The target is a PilZ domain-containing protein from Gammaproteobacteria, and the binder is a nanobody. The site spans a set of beta strands, with neighbouring loops and the end of a helix.

Target sequence: MPASTNGLAVQERRKLERHHVSSSLEVFDLDTGEFLGRVVDLHTEGLMLLSERPIELYRGYTLQVNLPMIFDGMREILLDARSLWHRESLAGGQYWTGLHFTHLPDASRRCIERMVGSA

Starting nanobody: QVQLVETGGGLVQPGGSLRLSCTASGFTSGYYFMNWVRQAPGKGLEWLSGISRIFGLTYYADSVKGRFTISRDNAKNTLYLQMNSLQPDDTAVYFCARMNFAKSFEPFEYWGQGTQVTVSS

Here is the predicted structure of the unmutated complex.
């Protein structure tokens, strides 16, 4: 058997690594670890978040935005943002929140610029 | 002049499939978060699905996840909704819409005229 335990373990590890790739831009409150929602659009000034509960307005957050793949050498983006508005979706049960970046590290800024500039 | 035109609706039997199209003019739809929403008789509007300019990521309401697939063809400036396993409670007028992220009081700023989907035996 050419691929004993090592060969099989490598194939299983690649399978597990693929399961870790997110299908969305998930957002977590870094201070509490709470899942807040998913990014539906972003730019260097801010982002729009889709969530299943309302996000408190005019509050500052330290956010971790998980990328759906390694992009620009990063698995996540860290930033500070302040919520400015929200709106309940048309049928209820979804909330759209606009957040303005209050601190955007240079690495995060470059990553965002490459994401939106490639569009 | 921004316009959105939905087509592809019709009458289908339960379990059937339809593919809706939404052709945009006056803007490049691939640069926006584009959406499908519906309104069943006597009910409010229901958001179904969206597709982002960021990595082309797709989003679905739980009620349609696994049955509906959003996609787009940027060369044709056209958004699609593939609807499978249709049931009578999917009967509605279906609209495509562009989100307005700059204005907080109008979540969807442009809408099509809608296309009727009727699922009945």
């Amino acid at each position: 058997m050419p691929a004993s335990t090592n060969g099989l373990a490598v194939q299983e590890r690649r399978k597990l690594e693929r399961h870790h790739v997110s299908s969305s831009l998930e957002v977590f409150d870094l201070d509490t670890g709470e899942f807040l929602g998913r990014v539906v659009d972003l730019h260097t000034e801010g982002l729009m978040l889709l969530s299943e509960r309302p996000i408190e307005l005019y509050r500052g957050y330290t956010l971790q935005v998980n990328l759906p793949m390694i992009f620009d050498g990063m698995r996540e983006i860290l930033l500070d943002a302040r919520s400015l508005w929200h709106r309940e979706s048309l049928a209820g049960g979804q909330y759209w929140t606009g957040l303005h970046f209050t601190h955007l590290p240079d690495a995060s800024r470059r990553c965002i610029e490459r994401m939106v500039g490639s569009a | 002049q921004v316009q959105l035109v939905e087509t592809g609706g019709g009458l289908v039997q339960p379990g059937g499939s339809l593919r809706l199209s939404c052709t945009a003019s006056g803007f490049t739809s691939g640069y926006y978060f584009m959406n499908w929403v519906r309104q069943a008789p006597g009910k409010g509007l229901e958001w179904l699905s969206g597709i982002s300019r960021i990595f082309g990521l797709t989003y679905y309401a739980d009620s349609v996840k696994g049955r509906f697939t959003i996609s787009r063809d940027n060369a044709k400036n056209t958004l699609y909704l593939q609807m499978n396993s249709l049931q009578p409670d999917d009967t509605a007028v279906y609209f495509c819409a562009r989100m307005n992220f700059a204005k907080s009081f109008e979540p969807f700023e442009y809408w099509g005229q809608g296309t009727q989907v009727t699922v009945s035996s």

All structures and binding changes here are computed, and none is confirmed by measurement. Numbering is sequential along each chain, and residues belong to the binder unless marked as the target's.

## Variant 1

Q: Gain, loss or no change from F33I+R53W+F101M?

A: A large predicted loss against the starting design. Originally, F33 and F101 both contact target V40, while R53 forms a salt bridge with target D41. The variant cannot be placed reliably. Removing either ring or the charge could be responsible.

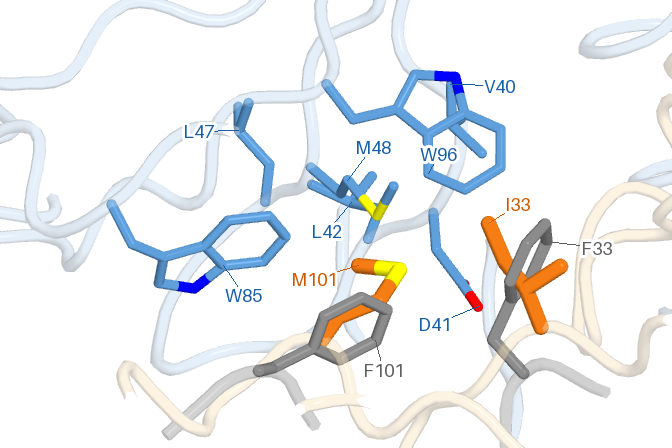
F101M and F33I near target V40, M48 and W96, with old side chains gray, new ones orange and target residues blue. Only one of the repeated predictions is pictured each time, with dashes for its possible hydrogen bonds; the discussion ignores those that don't recur across predictions.

## Variant 2

Q: If we swap in G30S+K103L, does the binder hold the target any differently?

A: Yes, it is predicted to hold better, and both mutations carry forward. Position 30 makes no lasting contact either way. In CDR3, L103 grazes target L84 and W85, where lysine had no stable contact. Leucine may suit these nonpolar neighbours, though its effect is not isolated.

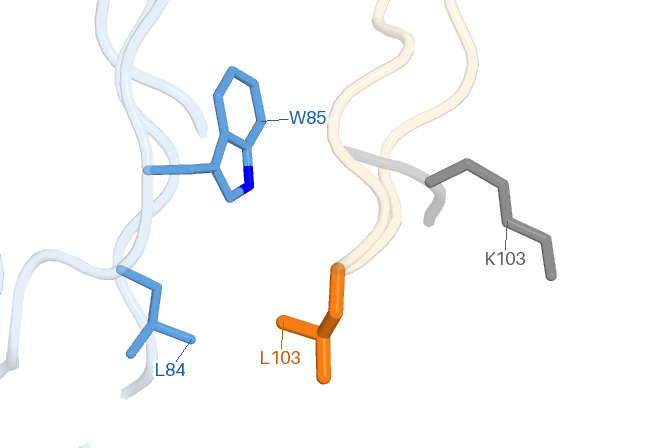
K103L beside target L84 and W85, with the old binder overlaid on the new pose.

## Variant 3

Q: Does F33Y+N35I help or hurt?

A: It hurts predicted binding badly. In CDR1, Y33 keeps contact with target V40 but loses target W96. Neither residue at 35 steadily touches the target, so isoleucine might act by disturbing the binder itself.

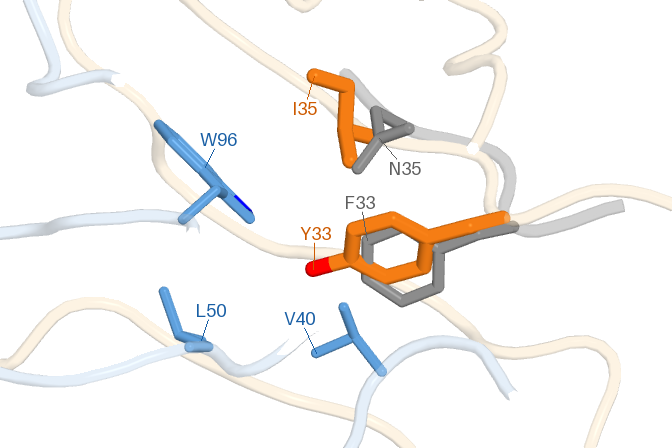
F33Y+N35I near target V40, L50 and W96.

## Variant 4

Q: Does the binder bind the target better with S52I?

A: No, it is predicted to bind worse. This CDR2 position trades a hydrogen bond to the backbone of target V40 for nonpolar contact. Next door, R53 loses its salt bridge to target D41 and hydrogen bond to target L42, which may explain the cost.

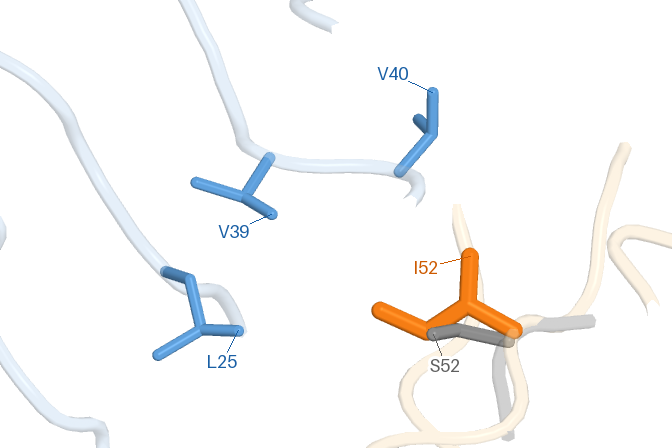
S52I beside target L25, V39 and V40.

## Variant 5

Q: Gain, loss or no change from E109T?

A: Essentially no predicted change, so E109 stays. Neither side chain makes a lasting target contact from this CDR3 position.

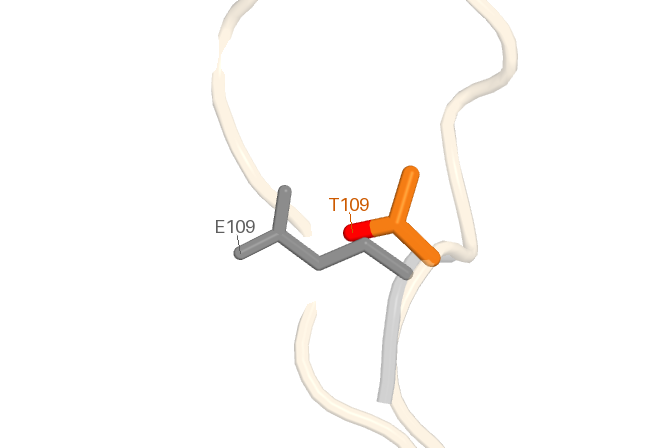
E109T, with no target residue close enough to draw.

## Variant 6

Q: With I54V+L103D swapped in, does the binder's hold change?

A: Yes, its predicted hold weakens. The smaller V54 still meets target L25, but D103 loses leucine's light contact with target L84 and W85. A carboxylate is probably a poor partner for those hydrophobic side chains.

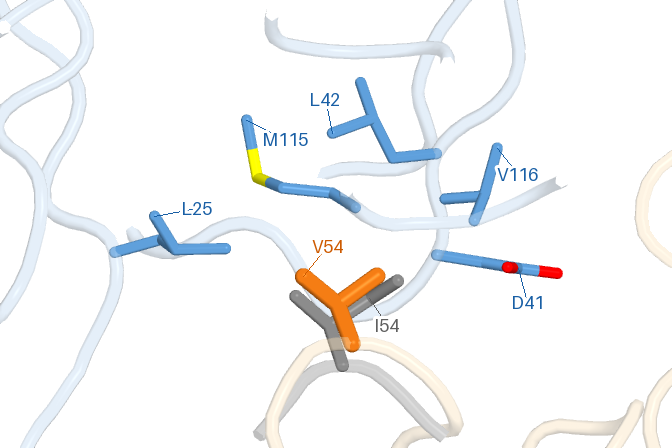
I54V near target L25, L42 and M115.

## Variant 7

Q: Does N35G+S104P+E106Y help or hurt?

A: It hurts predicted binding. Position 35 remains without steady contact, 104 shifts its light touch from target W85 to R87, and 106 still only brushes target R87. Elsewhere, M99 loses target M48 and F101 loses target H43, perhaps because glycine and proline alter backbone shape.

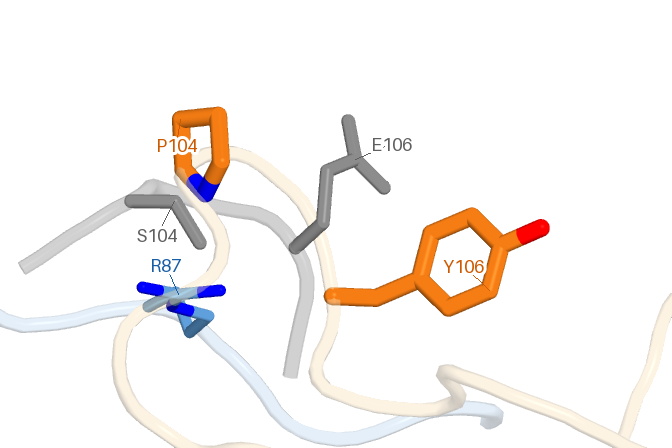
E106Y and S104P near target R87, with the old binder overlaid on the new pose.

## Variant 8

Q: Is binding better with N35D+F105L?

A: No, it is predicted to be far worse, and no trustworthy complex emerges. In the best design so far, F105 rests against target W85 and makes a backbone hydrogen bond to target R87, while N35 has no stable contact. The missing ring and the added charge are both plausible causes.

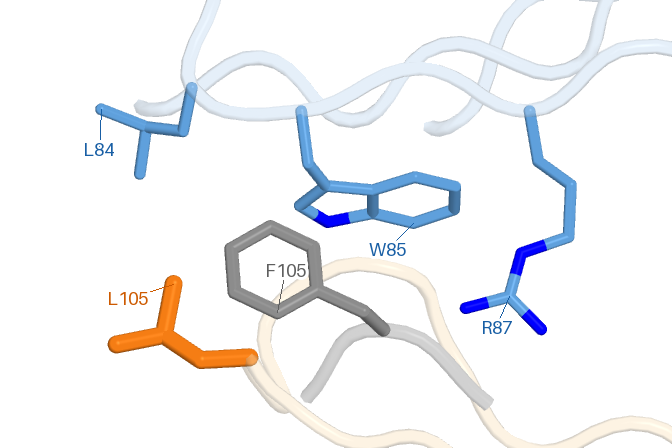
F105L near target L84, W85 and R87, with the variant overlaid on the earlier pose.

## Variant 9

Q: Gain, loss or no change from R53L+Y59D?

A: A large predicted loss, with the binder's placement uncertain. Leucine cannot reproduce R53's salt bridge to target D41. Aspartate removes the Y59 ring that lies across target R38, V40 and L50, so CDR2 may lose two anchors at once.

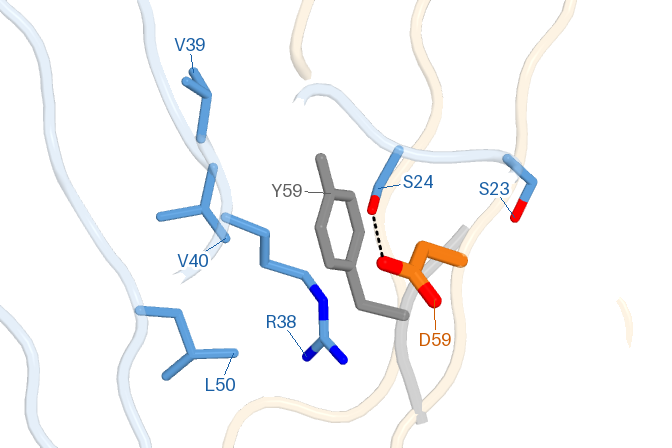
Y59D near target R38, V40 and L50.

## Variant 10

Q: If we swap in S52I+M99V+S104F, does the binder hold on differently?

A: Yes, it is predicted to hold far better, becoming the best design so far. V99 keeps methionine's contact with target W96 and exchanges target M48 for L90. F104 lies against target L84, whereas serine only skimmed target W85. I52 again replaces a hydrogen bond with nonpolar contact at target V40, but this time R53 keeps its salt bridge and hydrogen bond. Since S52I alone lowers predicted binding, the gain probably comes from the other mutations or from the combination.

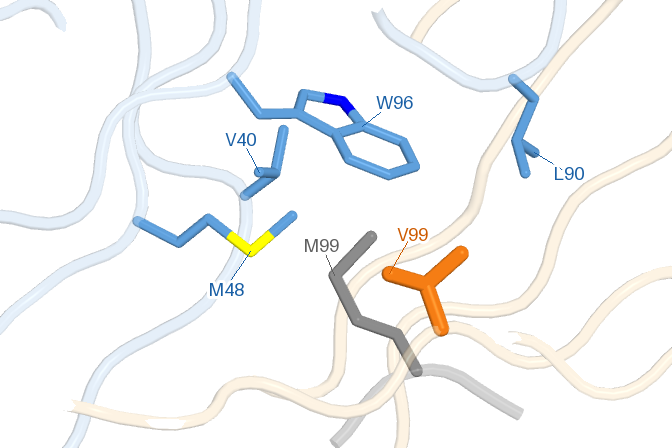
M99V among target V40, M48, L90 and W96.

## Variant 11

Q: Does R53I+L57Q+A102W help or hurt?

A: It hurts predicted binding severely, leaving no dependable model of the complex. R53I removes the charged partner of target D41, and L57Q puts a polar group where leucine meets target L25 and P68. A102W adds bulk where the backbone hydrogen-bonds to target W85. Any of these could contribute.

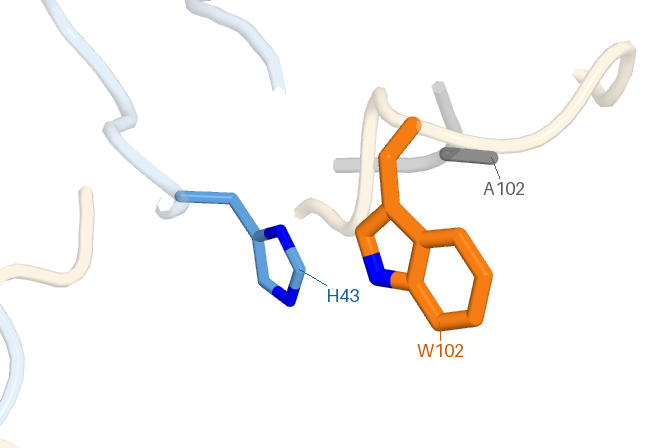
A102W beside target H43.

## Variant 12

Q: Does the binder bind better with F33Y alone?

A: Yes, predicted binding improves, and Y33 is kept. Both rings contact target V40, M48 and W96, so the local contacts do not explain the gain, though P107 acquires a backbone hydrogen bond to target R87. The loss in variant 3 may therefore reflect N35I or the earlier surroundings.

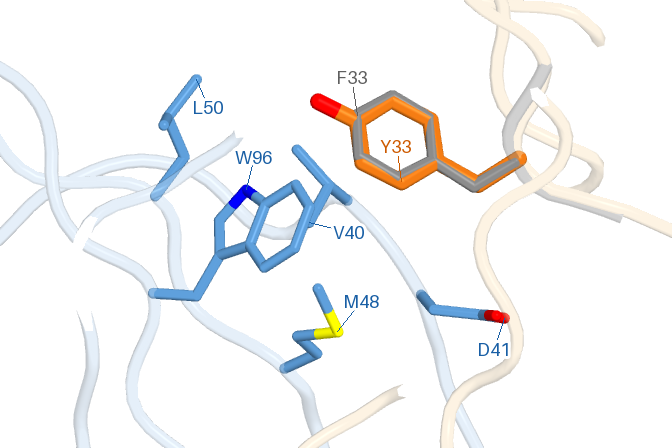
F33Y among target V40, M48 and W96.

## Variant 13

Q: Gain, loss or no change from L57I+V99I+F101W?

A: No real predicted change, and the variant is not kept. I57 retains target L25 and P68 but loses target S23 and S24, while I99 matches valine's contacts. W101 covers the same patch as phenylalanine, including target H43, M48 and W85, and adds target L42. These similar side chains seem tolerated, although opposing effects could cancel.

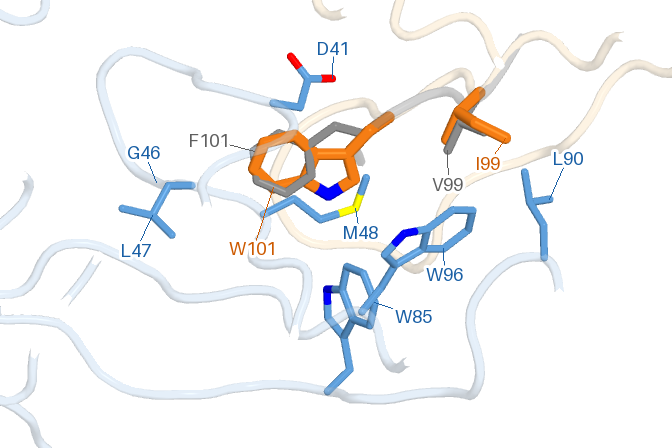
F101W and V99I near target M48, W85, L90 and W96.

## Variant 14

Q: Does swapping in R53K+L57F+L103I alter the binder's hold?

A: Yes, its predicted hold drops sharply. F57 and I103 preserve the leucines' contacts. K53, however, only grazes target D41 and L42, whereas arginine hydrogen-bonds to the backbone of target L42 and V116. This suggests that positive charge alone cannot replace arginine's reach and branched hydrogen-bonding group.

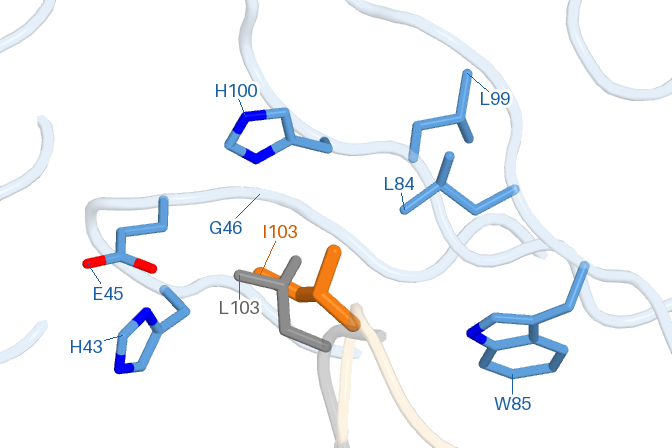
L103I near target H43, E45, G46 and H100.

## Variant 15

Q: Does Y33F+R53S help or hurt?

A: It hurts predicted binding greatly, and the bound arrangement is unresolved. Y33F reverses a favorable mutation beside target V40, M48 and W96. Serine is probably too short to bridge target L42 and V116 as R53 does.

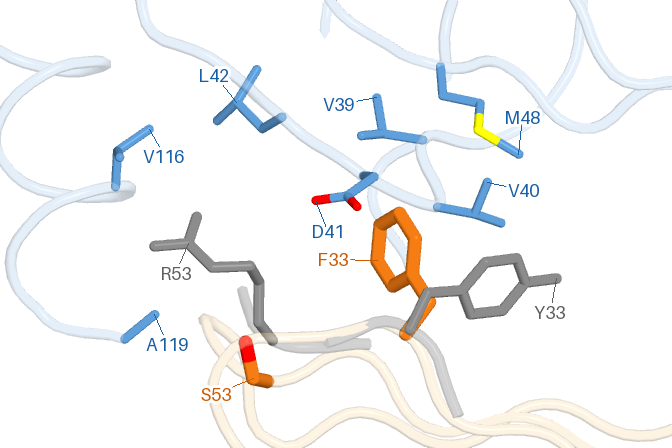
Y33F+R53S near target V40, L42 and V116, with the variant overlaid on the earlier pose.

## Variant 16

Q: Is the target bound better with F101Y+L103D?

A: No, predicted binding is far worse. Y101 keeps target D41, H43 and W85 but loses target G46, L47 and M48, perhaps because its hydroxyl fits poorly. D103 loses leucine's contacts with target E45, G46, W85 and H100. Repulsion from target E45 may contribute.

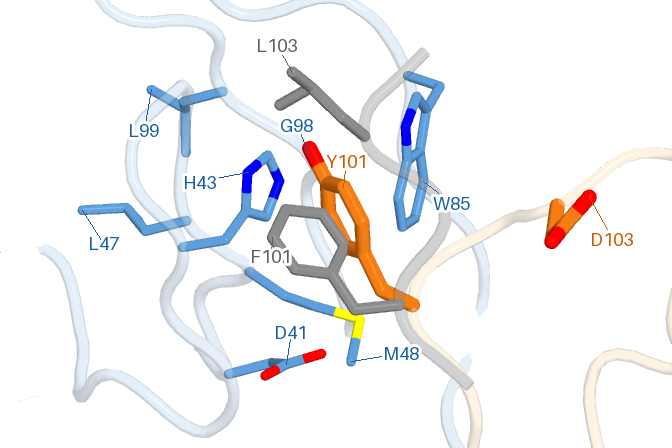
F101Y+L103D near target H43, L47, M48 and W85.

## Variant 17

Q: Gain, loss or no change from I54Y+Y59M+P107I?

A: A large predicted loss. Y54 adds hydrogen bonds to target D41 and L42, but R53 loses its own to the latter. M59 lacks tyrosine's hydrogen bonds to the backbone of target L25 and V39. I107 gives up target M48 and the hydrogen bond to target R87. The new bonds apparently cannot offset these losses.

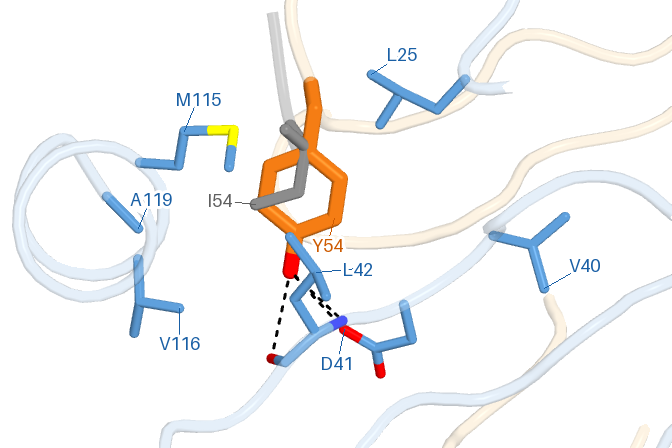
I54Y among target L25, D41, L42 and M115.

## Variant 18

Q: With I54L+A97Y+E106L, does the binder hold the target differently?

A: Yes, it is predicted to hold far less well. L54 and L106 retain their predecessors' partners. Y97 reaches target W96, whereas alanine lightly touches target L90, and both N35 and V99 lose that leucine. The bulky ring may disrupt the fit around it.

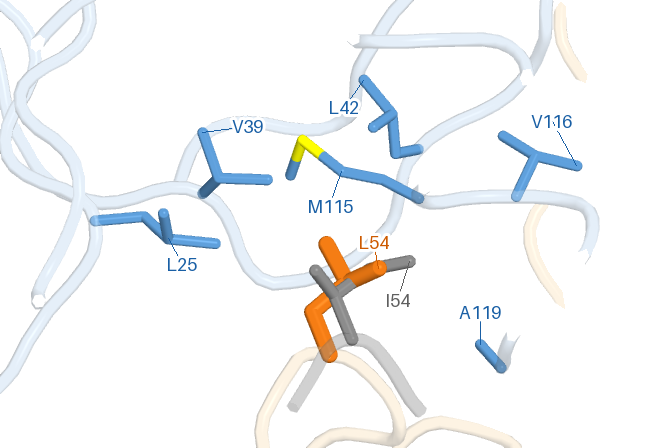
I54L among target L25, L42 and M115.

## What this target wants

The best design overall is variant 12, which carries G30S+F33Y+S52I+M99V+K103L+S104F. It has a confidently modelled interface and is predicted to bind far better than the start.

Final sequence: QVQLVETGGGLVQPGGSLRLSCTASGFTSSYYYMNWVRQAPGKGLEWLSGIIRIFGLTYYADSVKGRFTISRDNAKNTLYLQMNSLQPDDTAVYFCARVNFALFFEPFEYWGQGTQVTVSS

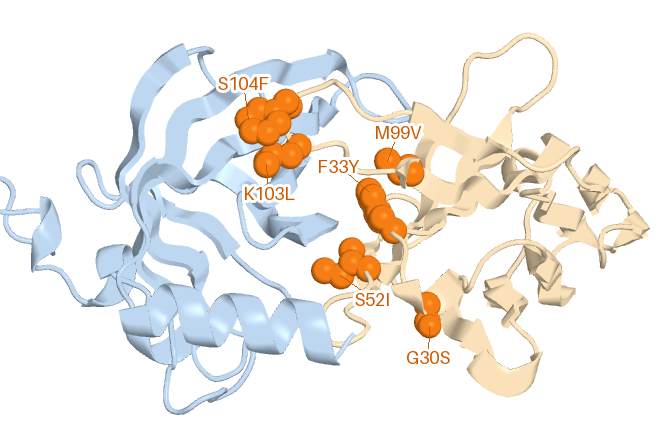
The final complex, with the target pale blue, the binder pale orange and side chains that differ from the start as orange spheres.

The predictions favor a broad hydrophobic interface secured by hydrogen bonds to the target's backbone. In CDR2, they favor arginine at 53, reaching target L42 and V116, and tyrosine at 59, reaching target L25 and V39. Every variant replacing either has far weaker predicted binding, although each carries other mutations too. Between them, nonpolar I54, F55 and L57 cover the patch around target L25, P68 and M115.

Over the strands, the preferred side chains are aromatic: tyrosine at 33 against target V40, M48 and W96, and phenylalanine or possibly tryptophan at 101. Leucine at 103 and the combination of I52, V99 and F104 extend the nonpolar contact, while P107 sits against target W85 and R87.

With the caution that these mutations come in groups, the predictions argue against aspartate at 103, tyrosine at 101, replacing N35, and adding bulk at 97 near target L90. They also favor retesting a mutation when its surroundings change, as S52I and F33Y each appear in both predicted losses and predicted gains.